Side-chain substitutions in a minibinder against exodeoxyribonuclease VII

The target is the large subunit of exodeoxyribonuclease VII from Gammaproteobacteria.

Target sequence: LRATTPSAAAEVVSRNQHELLRQVQSTRQRLEMAMDSYLATRTRRFTQIHHRVQQQHPQLRLARQKTMLERLQKQMSFAPEKQ

Starting binder sequence: MSEDEADEFVRELADLLFNQLEQLSGSGSSEENRKVAKEIYKMLKKYNKKLSPKIEKIEDSDDDDEELEELLNILLKLWKEIKKYLKKIKKLLS

Every structure and outcome here is a computed prediction, and no binding has been measured.

The first step changes the binder's Glu3 to Asp, Leu24 to Glu and Glu70 to Gly. On the target, Glu3 pairs with Arg42 and Arg45, Leu24 rests against Leu20 and Leu21, and Glu70 pairs with Arg45. In this model, the substitutions appear to leave the binder worse at binding, so the starting design remains the baseline. Asp3 keeps Arg42, but both acidic links to Arg45 disappear, and Glu24 sets a charge against leucines. Either could contribute.

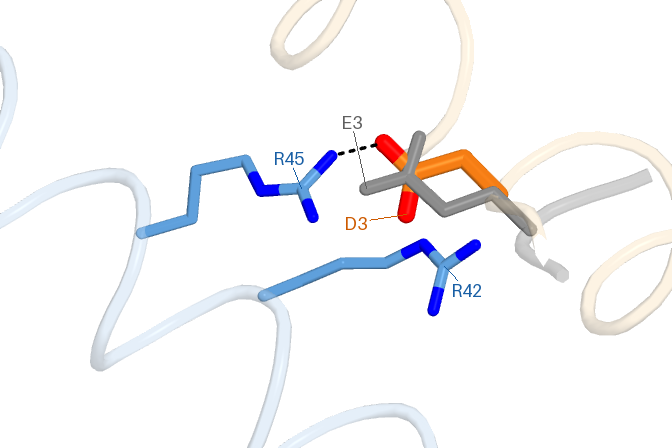
Glu3 to Asp beside target Arg42 and Arg45, with the old side chain gray, the new one orange and target residues blue. The close-ups each come from a single predicted structure, whose polar contacts are dashed; some don't hold up in repeat predictions, and the text doesn't count them.

The next step makes Val10 to Thr, Lys54 to Pro and Leu68 to Glu. Val10 lies against target Ala34, Met35 and Tyr38, Lys54 hydrogen-bonds to target Thr43, and Leu68 covers target Phe46 and Ile49. In simulations, the variant binds far less favorably than the baseline. The binder shifts, Thr10 retains only Met35, and the other two scarcely reach the target. Polar groups probably suit these hydrophobic patches poorly, and proline may distort the second helix.

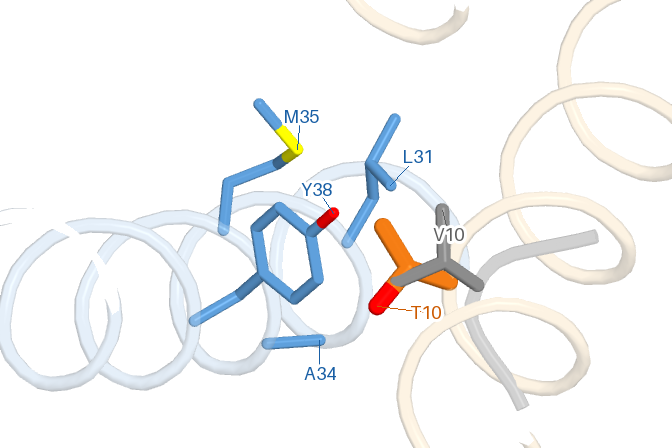
Val10 to Thr, with target Leu31, Ala34, Met35 and Tyr38.

Leu16, Gln23 and Lys57, which touch target Thr27, Leu20 and Phe46 respectively, each become Glu. When these substitutions are applied, contact with the target should persist essentially unchanged, and the baseline stays. Each glutamate keeps its predecessor's partner, suggesting that its carbon stem suffices while the charge remains exposed to water.

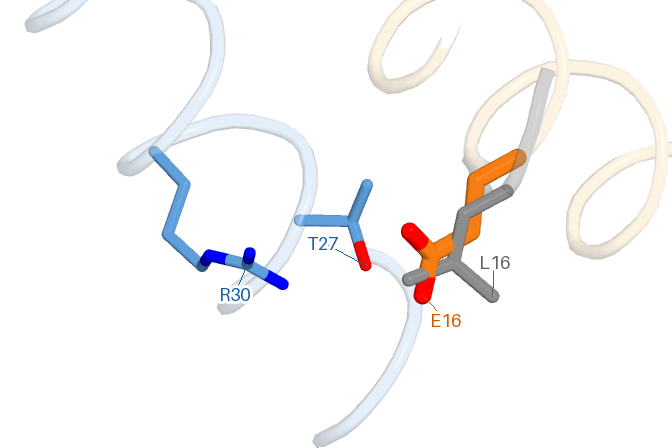
Leu16 to Glu, with target Thr27 and Arg30.

Asp7 to Ala, Leu13 to Ile and Glu67 to Asp follow. Asp7 hydrogen-bonds to target Tyr38, Leu13 meets target Arg30 and Leu31, and Glu67 lies on target Ile49 while pairing with Arg52. The model finds the binder no better or worse at binding, and the set is not kept. Ala7 loses the hydrogen bond, Ile13 preserves the packing, and Asp67 holds Arg52 while taking over Arg45 from the binder's Glu70. Conserving the hydrophobe and the acid seems sufficient.

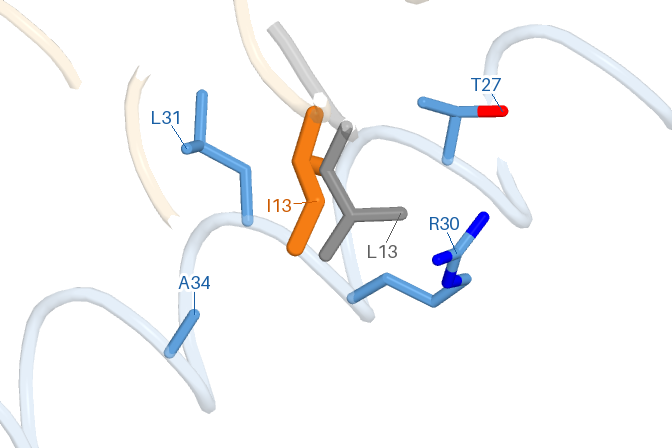
Leu13 to Ile, with target Thr27, Arg30, Leu31 and Ala34.

The fifth step makes Ser27 to Ala, Ile58 to Val and Leu75 to Tyr. Ser27 grazes target Gln17 and Leu20, Ile58 touches target Phe46, and Leu75 leans on target Arg42. The simulated variant binds about as favorably as the baseline, which stands. Ala27 has no lasting contact, Val58 keeps Phe46, and Tyr75 adds a hydrogen bond to the Arg42 backbone. An extra hydrogen bond need not bring a net gain.

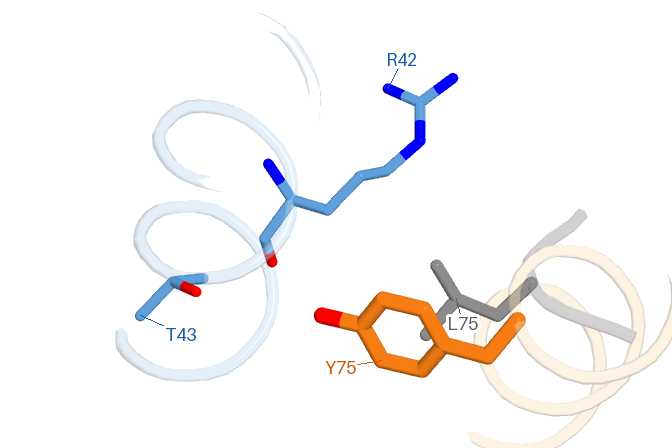
Leu75 to Tyr, with target Arg42 and Thr43.

Next come Leu51 to Gln, Asp63 to Glu and Glu67 to Met. Leu51 brushes target Leu39, the loop residue Asp63 touches target Val53, and Glu67 pairs with target Arg52. Contact with the target should weaken sharply, and the model cannot place the binder reliably. Methionine cannot form the Arg52 salt bridge, one plausible cause, while Gln51 may disturb the binder's own packing.

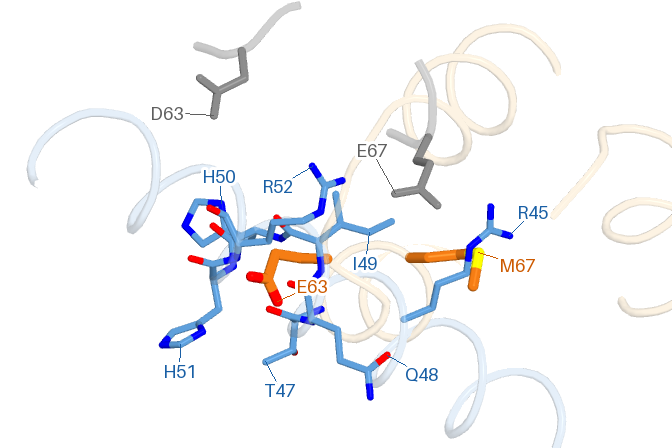
Glu67 to Met and Asp63 to Glu, laid onto the baseline pose near target Arg45, Ile49, His50 and Arg52.

Asp7 to Ser and Ser27 to Met now accompany Leu75 to Tyr. The old residues contact target Tyr38, the fringe of Gln17 and Leu20, and Arg42, respectively. In this model, the binder appears better at binding, and all three substitutions enter the baseline. Ser7 touches Tyr38, whose hydrogen bond passes to the binder's Glu3, and Tyr75 again bonds to the Arg42 backbone. Met27 lies along target Asn16 and Gln17, plausibly extending the interface, although its contribution is not isolated.

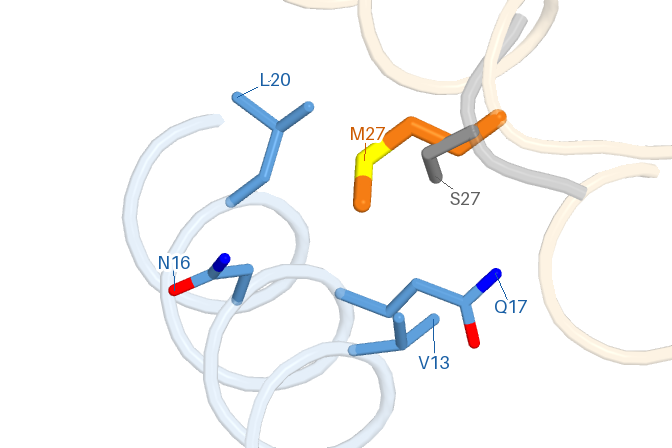
Ser27 to Met, with target Val13, Asn16, Gln17 and Leu20.

The following step makes Glu3 to Ser, Gln20 to Phe and Leu21 to Lys. Glu3 engages target Tyr38 and Arg42, Gln20 hydrogen-bonds to target Thr27 beside Leu20 and Gln23, and Leu21 just reaches target Val24. In simulations, the variant binds much less favorably and finds no dependable position. Serine gives up a salt bridge, phenylalanine a hydrogen bond, and lysine brings charge near a hydrophobe, so several causes are possible.

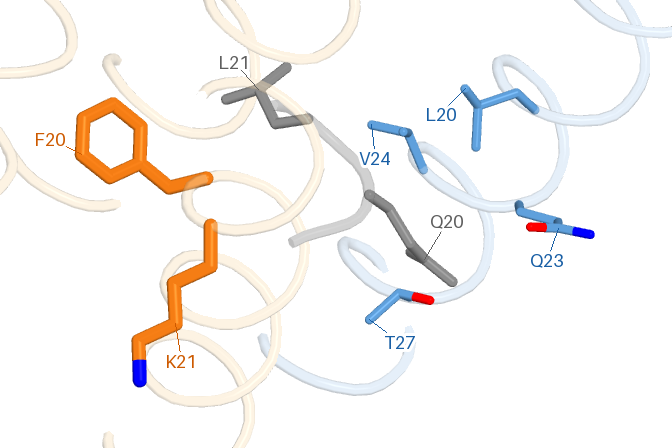
Gln20 to Phe and Leu21 to Lys, laid onto the baseline pose by target Leu20, Gln23, Val24 and Thr27.

Phe9 to Leu, Val10 to Asp and Asp63 to Ala come next. Phe9 touches target Ala34, Val10 sits among target Ala34, Met35 and Tyr38, and Asp63 meets target Val53. Contact should weaken, leaving the baseline in place. Leu9 moves to Met35, Asp10 and Ala63 make only glancing contacts, and the binder's Glu3 loses its partners. As with threonine, a polar group at position 10 probably fits badly.

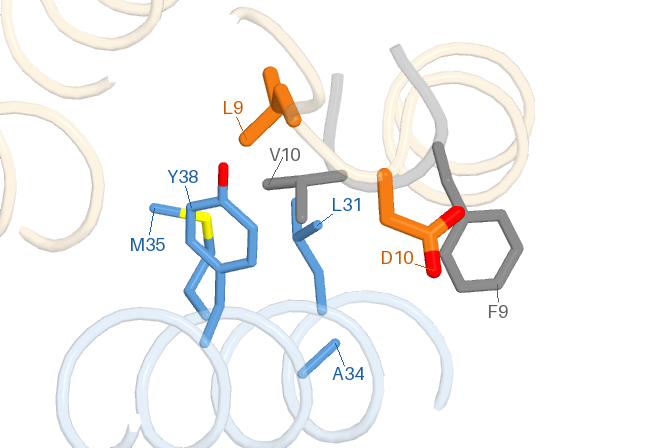
Val10 to Asp and Phe9 to Leu, with target Leu31, Ala34, Met35 and Tyr38.

The tenth step makes Asp65 to Asn, Glu67 to Tyr and Leu71 to Phe. Both acids pair with target Arg52, and Leu71 lies against target Arg42 and Phe46. The model makes the binder far worse at binding, with no trustworthy arrangement of the complex. Arg52 is left without its acidic partners, a likely cost, and the larger rings may add crowding.

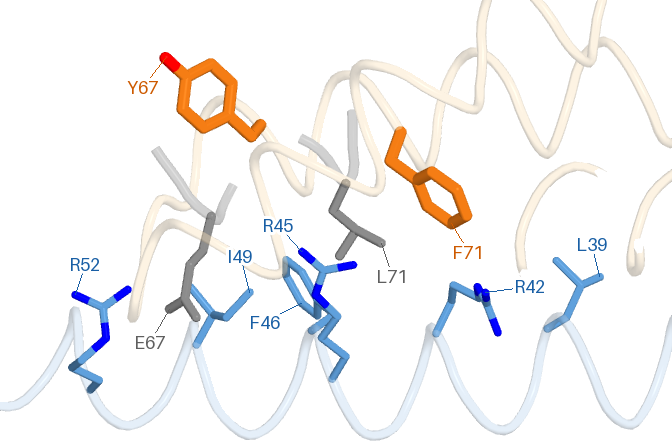
Leu71 to Phe and Glu67 to Tyr, laid onto the baseline pose near target Arg42, Phe46, Ile49 and Arg52.

Ala6 to Phe, Gln23 to Ile and Asp63 to Gln follow. Ala6 touches target Tyr38, Gln23 skims target Leu20, and Asp63 meets target Val53. The simulated variant binds about as favorably as the baseline and is not retained. Phe6 adds target Ala34, Ile23 settles on Leu20, and Gln63 keeps Val53. The binder's Glu3 and Val10 lose Tyr38, however, so gains and losses may cancel.

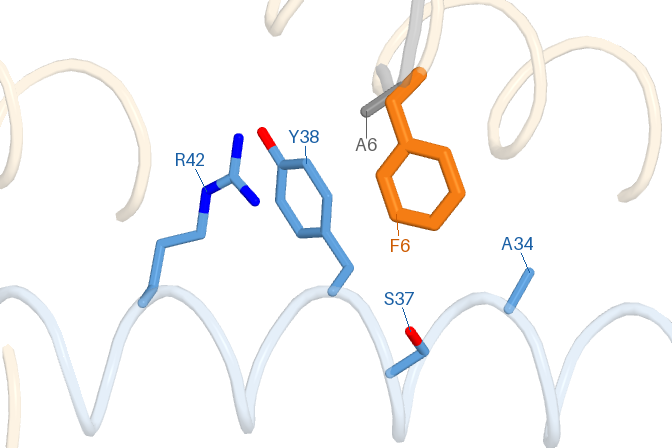
Ala6 to Phe, with target Ala34, Ser37, Tyr38 and Arg42.

The next substitutions are Leu24 to Pro, Glu39 to Asp and Glu70 to Ala. Leu24 rests on target Leu20, Glu39 lies at the edge of target Arg28, and Glu70 pairs with target Arg45. Contact should weaken greatly. The binder moves, Pro24 and Ala70 lose touch, and Asp39 remains marginal. Proline lacks the backbone NH needed within a helix and may disrupt the first one, compounding the lost salt bridge.

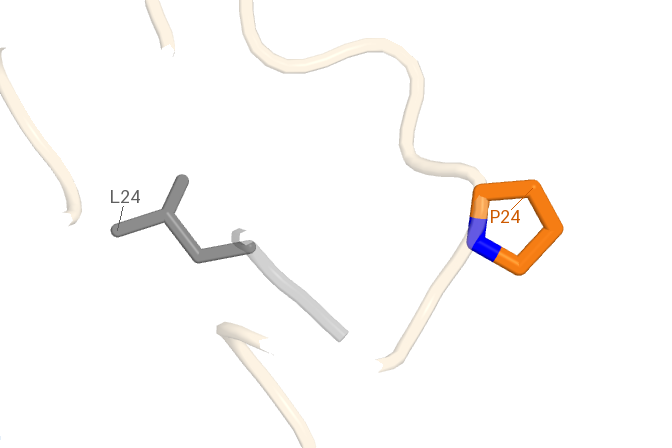
Leu24 to Pro, with the old binder laid onto the new pose and no target residue near enough to draw.

Val10 to Phe, Glu32 to Tyr and Glu67 to Leu are then combined. Val10 contacts target Ala34, Met35 and Tyr38, Glu32 touches target Leu21, and Glu67 pairs with target Arg52. In this model, the binder appears much worse at binding and cannot be positioned with confidence. Phenylalanine may be too large for the valine's site, but the missing acid at 67 could equally be responsible.

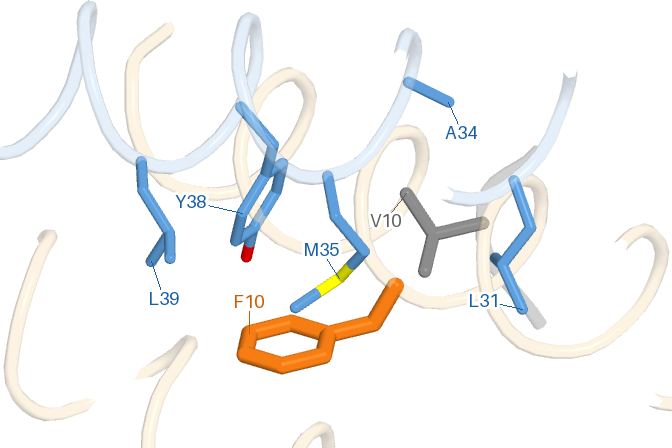
Val10 to Phe, laid onto the baseline pose among target Leu31, Ala34, Met35, Tyr38 and Leu39.

Another step makes Leu21 to Ile, Ile40 to Phe and Glu67 to Tyr. The old residues lie near target Val24, against Arg28, and across Ile49 and Arg52, respectively. In simulations, the variant binds far less favorably, with no settled placement. The recurring loss of the acid at 67 increasingly implicates its salt bridge, though the other substitutions may contribute.

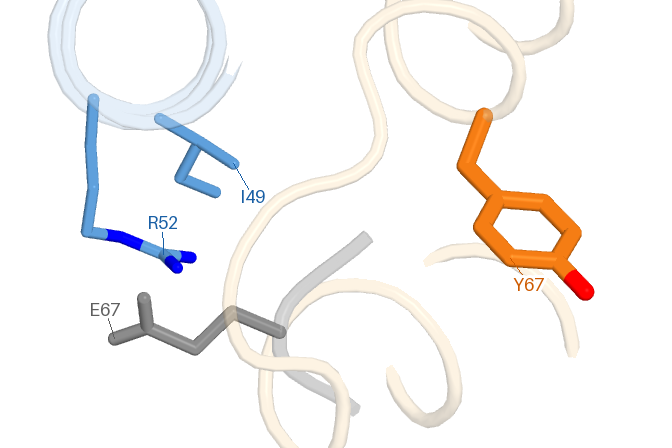
Glu67 to Tyr, laid onto the baseline pose beside target Ile49 and Arg52.

Ser7 to Ala, Ala14 to Gly and Asp65 to Glu come next. Ser7 touches target Tyr38, Ala14 touches target Leu31, and Asp65 pairs with target Arg52. Contact should weaken severely, and the model offers no reliable complex. Since Ala7 was tolerated earlier, the likelier causes are glycine loosening the first helix or the longer acid fitting the loop poorly.

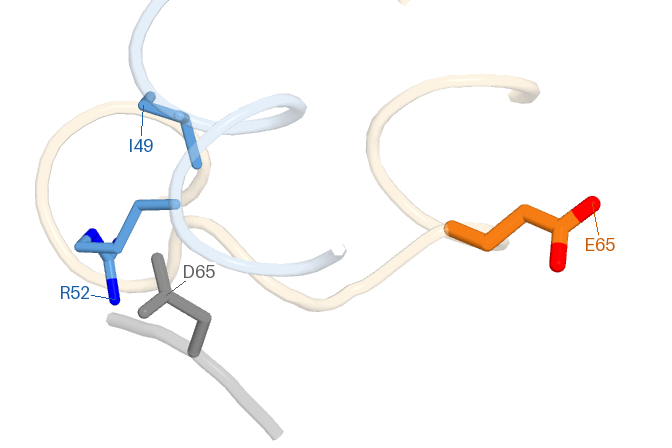
Asp65 to Glu, laid onto the baseline pose beside target Ile49 and Arg52.

The sixteenth step makes Ala6 to Gln, Leu21 to Met and Glu39 to Lys. Ala6 rests on target Tyr38, while Leu21 and Glu39 only graze target Val24 and Arg28. The model finds the binder better at binding, and this variant becomes the baseline. Gln6 keeps Tyr38 and hydrogen-bonds to target Ser37, Thr41 and Arg42, while Met21 fits against Val24. These contacts plausibly account for the gain. Lys39 lies against Arg28 despite their like charges, and may merely be tolerated.

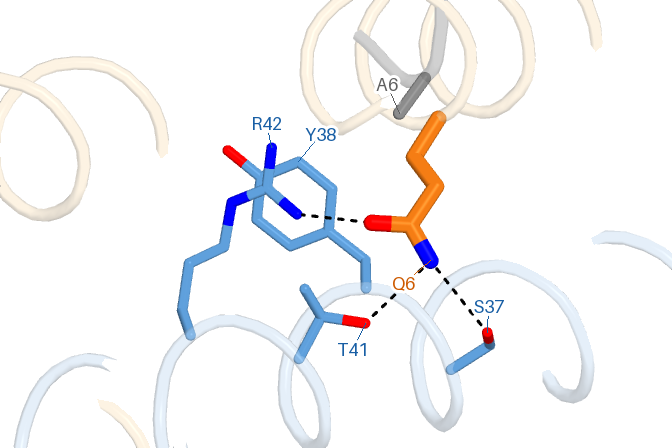
Ala6 to Gln, with target Ser37, Tyr38, Thr41 and Arg42.

Ala14 to Gly, Leu16 to Glu and Asp65 to Glu follow. Ala14 brushes target Leu31, Leu16 touches target Thr27, and Asp65 engages target Arg52 and Val53. The simulated variant binds much less favorably than the baseline. Gly14 and Glu16 keep those contacts, but the binder shifts and Glu65 trades Arg52 for target His50 and Arg64. Glu16 was tolerated before, so suspicion again falls on Gly14 and Glu65, whose effects cannot be separated.

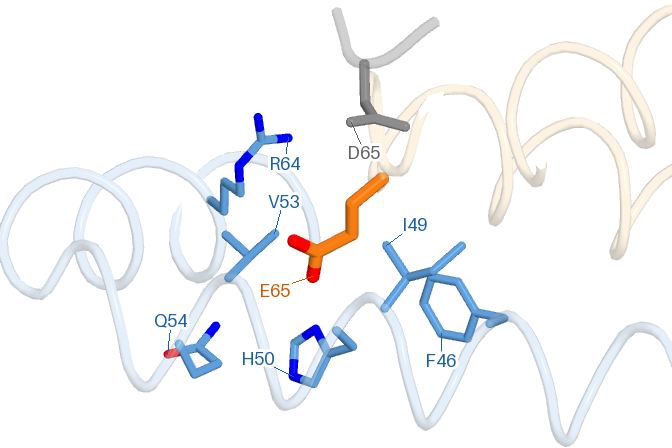
Asp65 to Glu, with the old binder laid onto the new pose near target Phe46, His50, Val53 and Arg64.

Leu16 to Ser, Glu32 to Tyr and Glu67 to Ile are tried together. The old residues contact target Thr27, Leu21, and Ile49 with Arg52, respectively. Contact should weaken markedly. The binder is displaced, Ser16 hardly reaches Thr27, and Tyr32 and Ile67 have no stable partners. The result again fits a need for negative charge at 67.

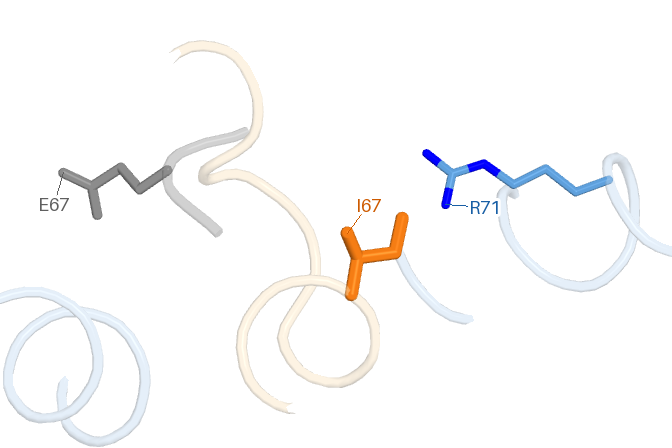
Glu67 to Ile, with the old binder laid onto the new pose and target Arg71 drawn.

The next step makes Met21 to Glu, Lys46 to Arg and Tyr47 to Arg. Met21 covers target Val24, and Lys46 pairs with target Glu32. Tyr47 lies across target Glu32, Met35 and Leu39, hydrogen-bonding to Asp36 and the Glu32 backbone. In this model, the binder appears far worse at binding and has no credible placement. Arginine probably cannot reproduce the tyrosine's fit despite the nearby acids, and Glu21 puts charge beside a valine.

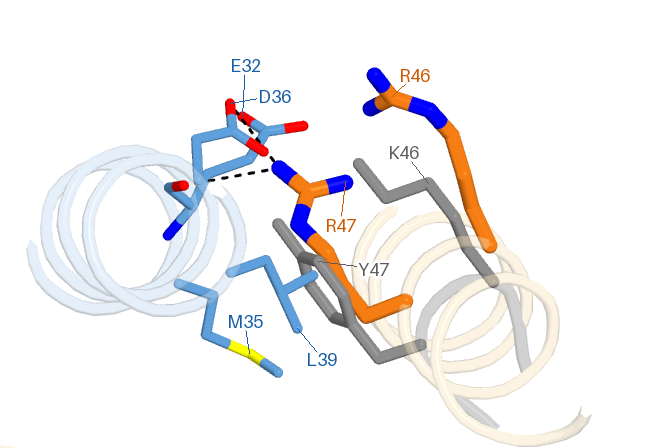
Tyr47 to Arg and Lys46 to Arg, with target Glu32, Met35, Asp36 and Leu39.

The best design overall comes from the sixteenth step. It carries Gln6, Ser7, Met21, Met27, Lys39 and Tyr75, and is predicted to bind better than the starting design, with a confidently modelled interface.

Final binder sequence: MSEDEQSEFVRELADLLFNQMEQLSGMGSSEENRKVAKKIYKMLKKYNKKLSPKIEKIEDSDDDDEELEELLNIYLKLWKEIKKYLKKIKKLLS

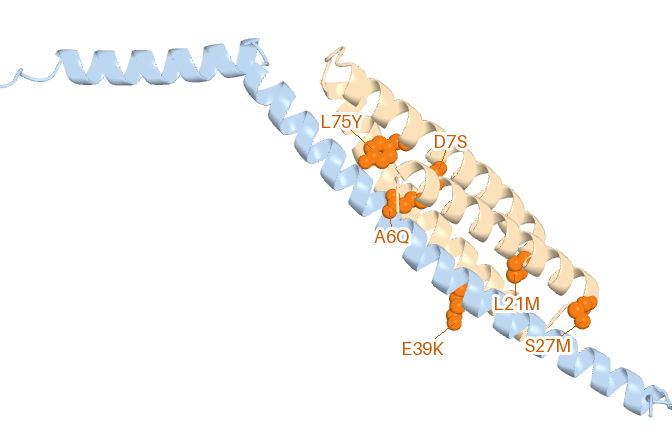
The final complex, with the target pale blue, the binder pale orange and side chains that differ from the start as orange spheres.

The predictions favor a binder that follows the target's helix with fitted hydrophobic side chains and meets its arginines with acids. The most consistent signal is at target Arg52, which favors Glu or Asp at binder position 67 and the short Asp at 65. The binder's Glu3 and Glu70 serve target Arg42 and Arg45. A compact hydrophobe, Val10, suits target Ala34, Met35 and Tyr38, while the binder's Leu13, Leu17, Leu68 and Leu71 continue the packing along the helix. Its Gln20 and Tyr47 combine packing with hydrogen bonds to target Thr27 and Asp36.

The predicted gains come with longer side chains at lightly used positions: Gln6 toward target Ser37, Thr41 and Arg42, Met21 toward target Val24, and Met27 toward target Asn16 and Gln17. Binder positions 23 and 57 appear permissive. The predictions disfavor uncharged residues at 67, polar or bulky ones at 10, charge at 21, and proline or glycine within the helices. Because the substitutions were made in groups, each preference remains an inference.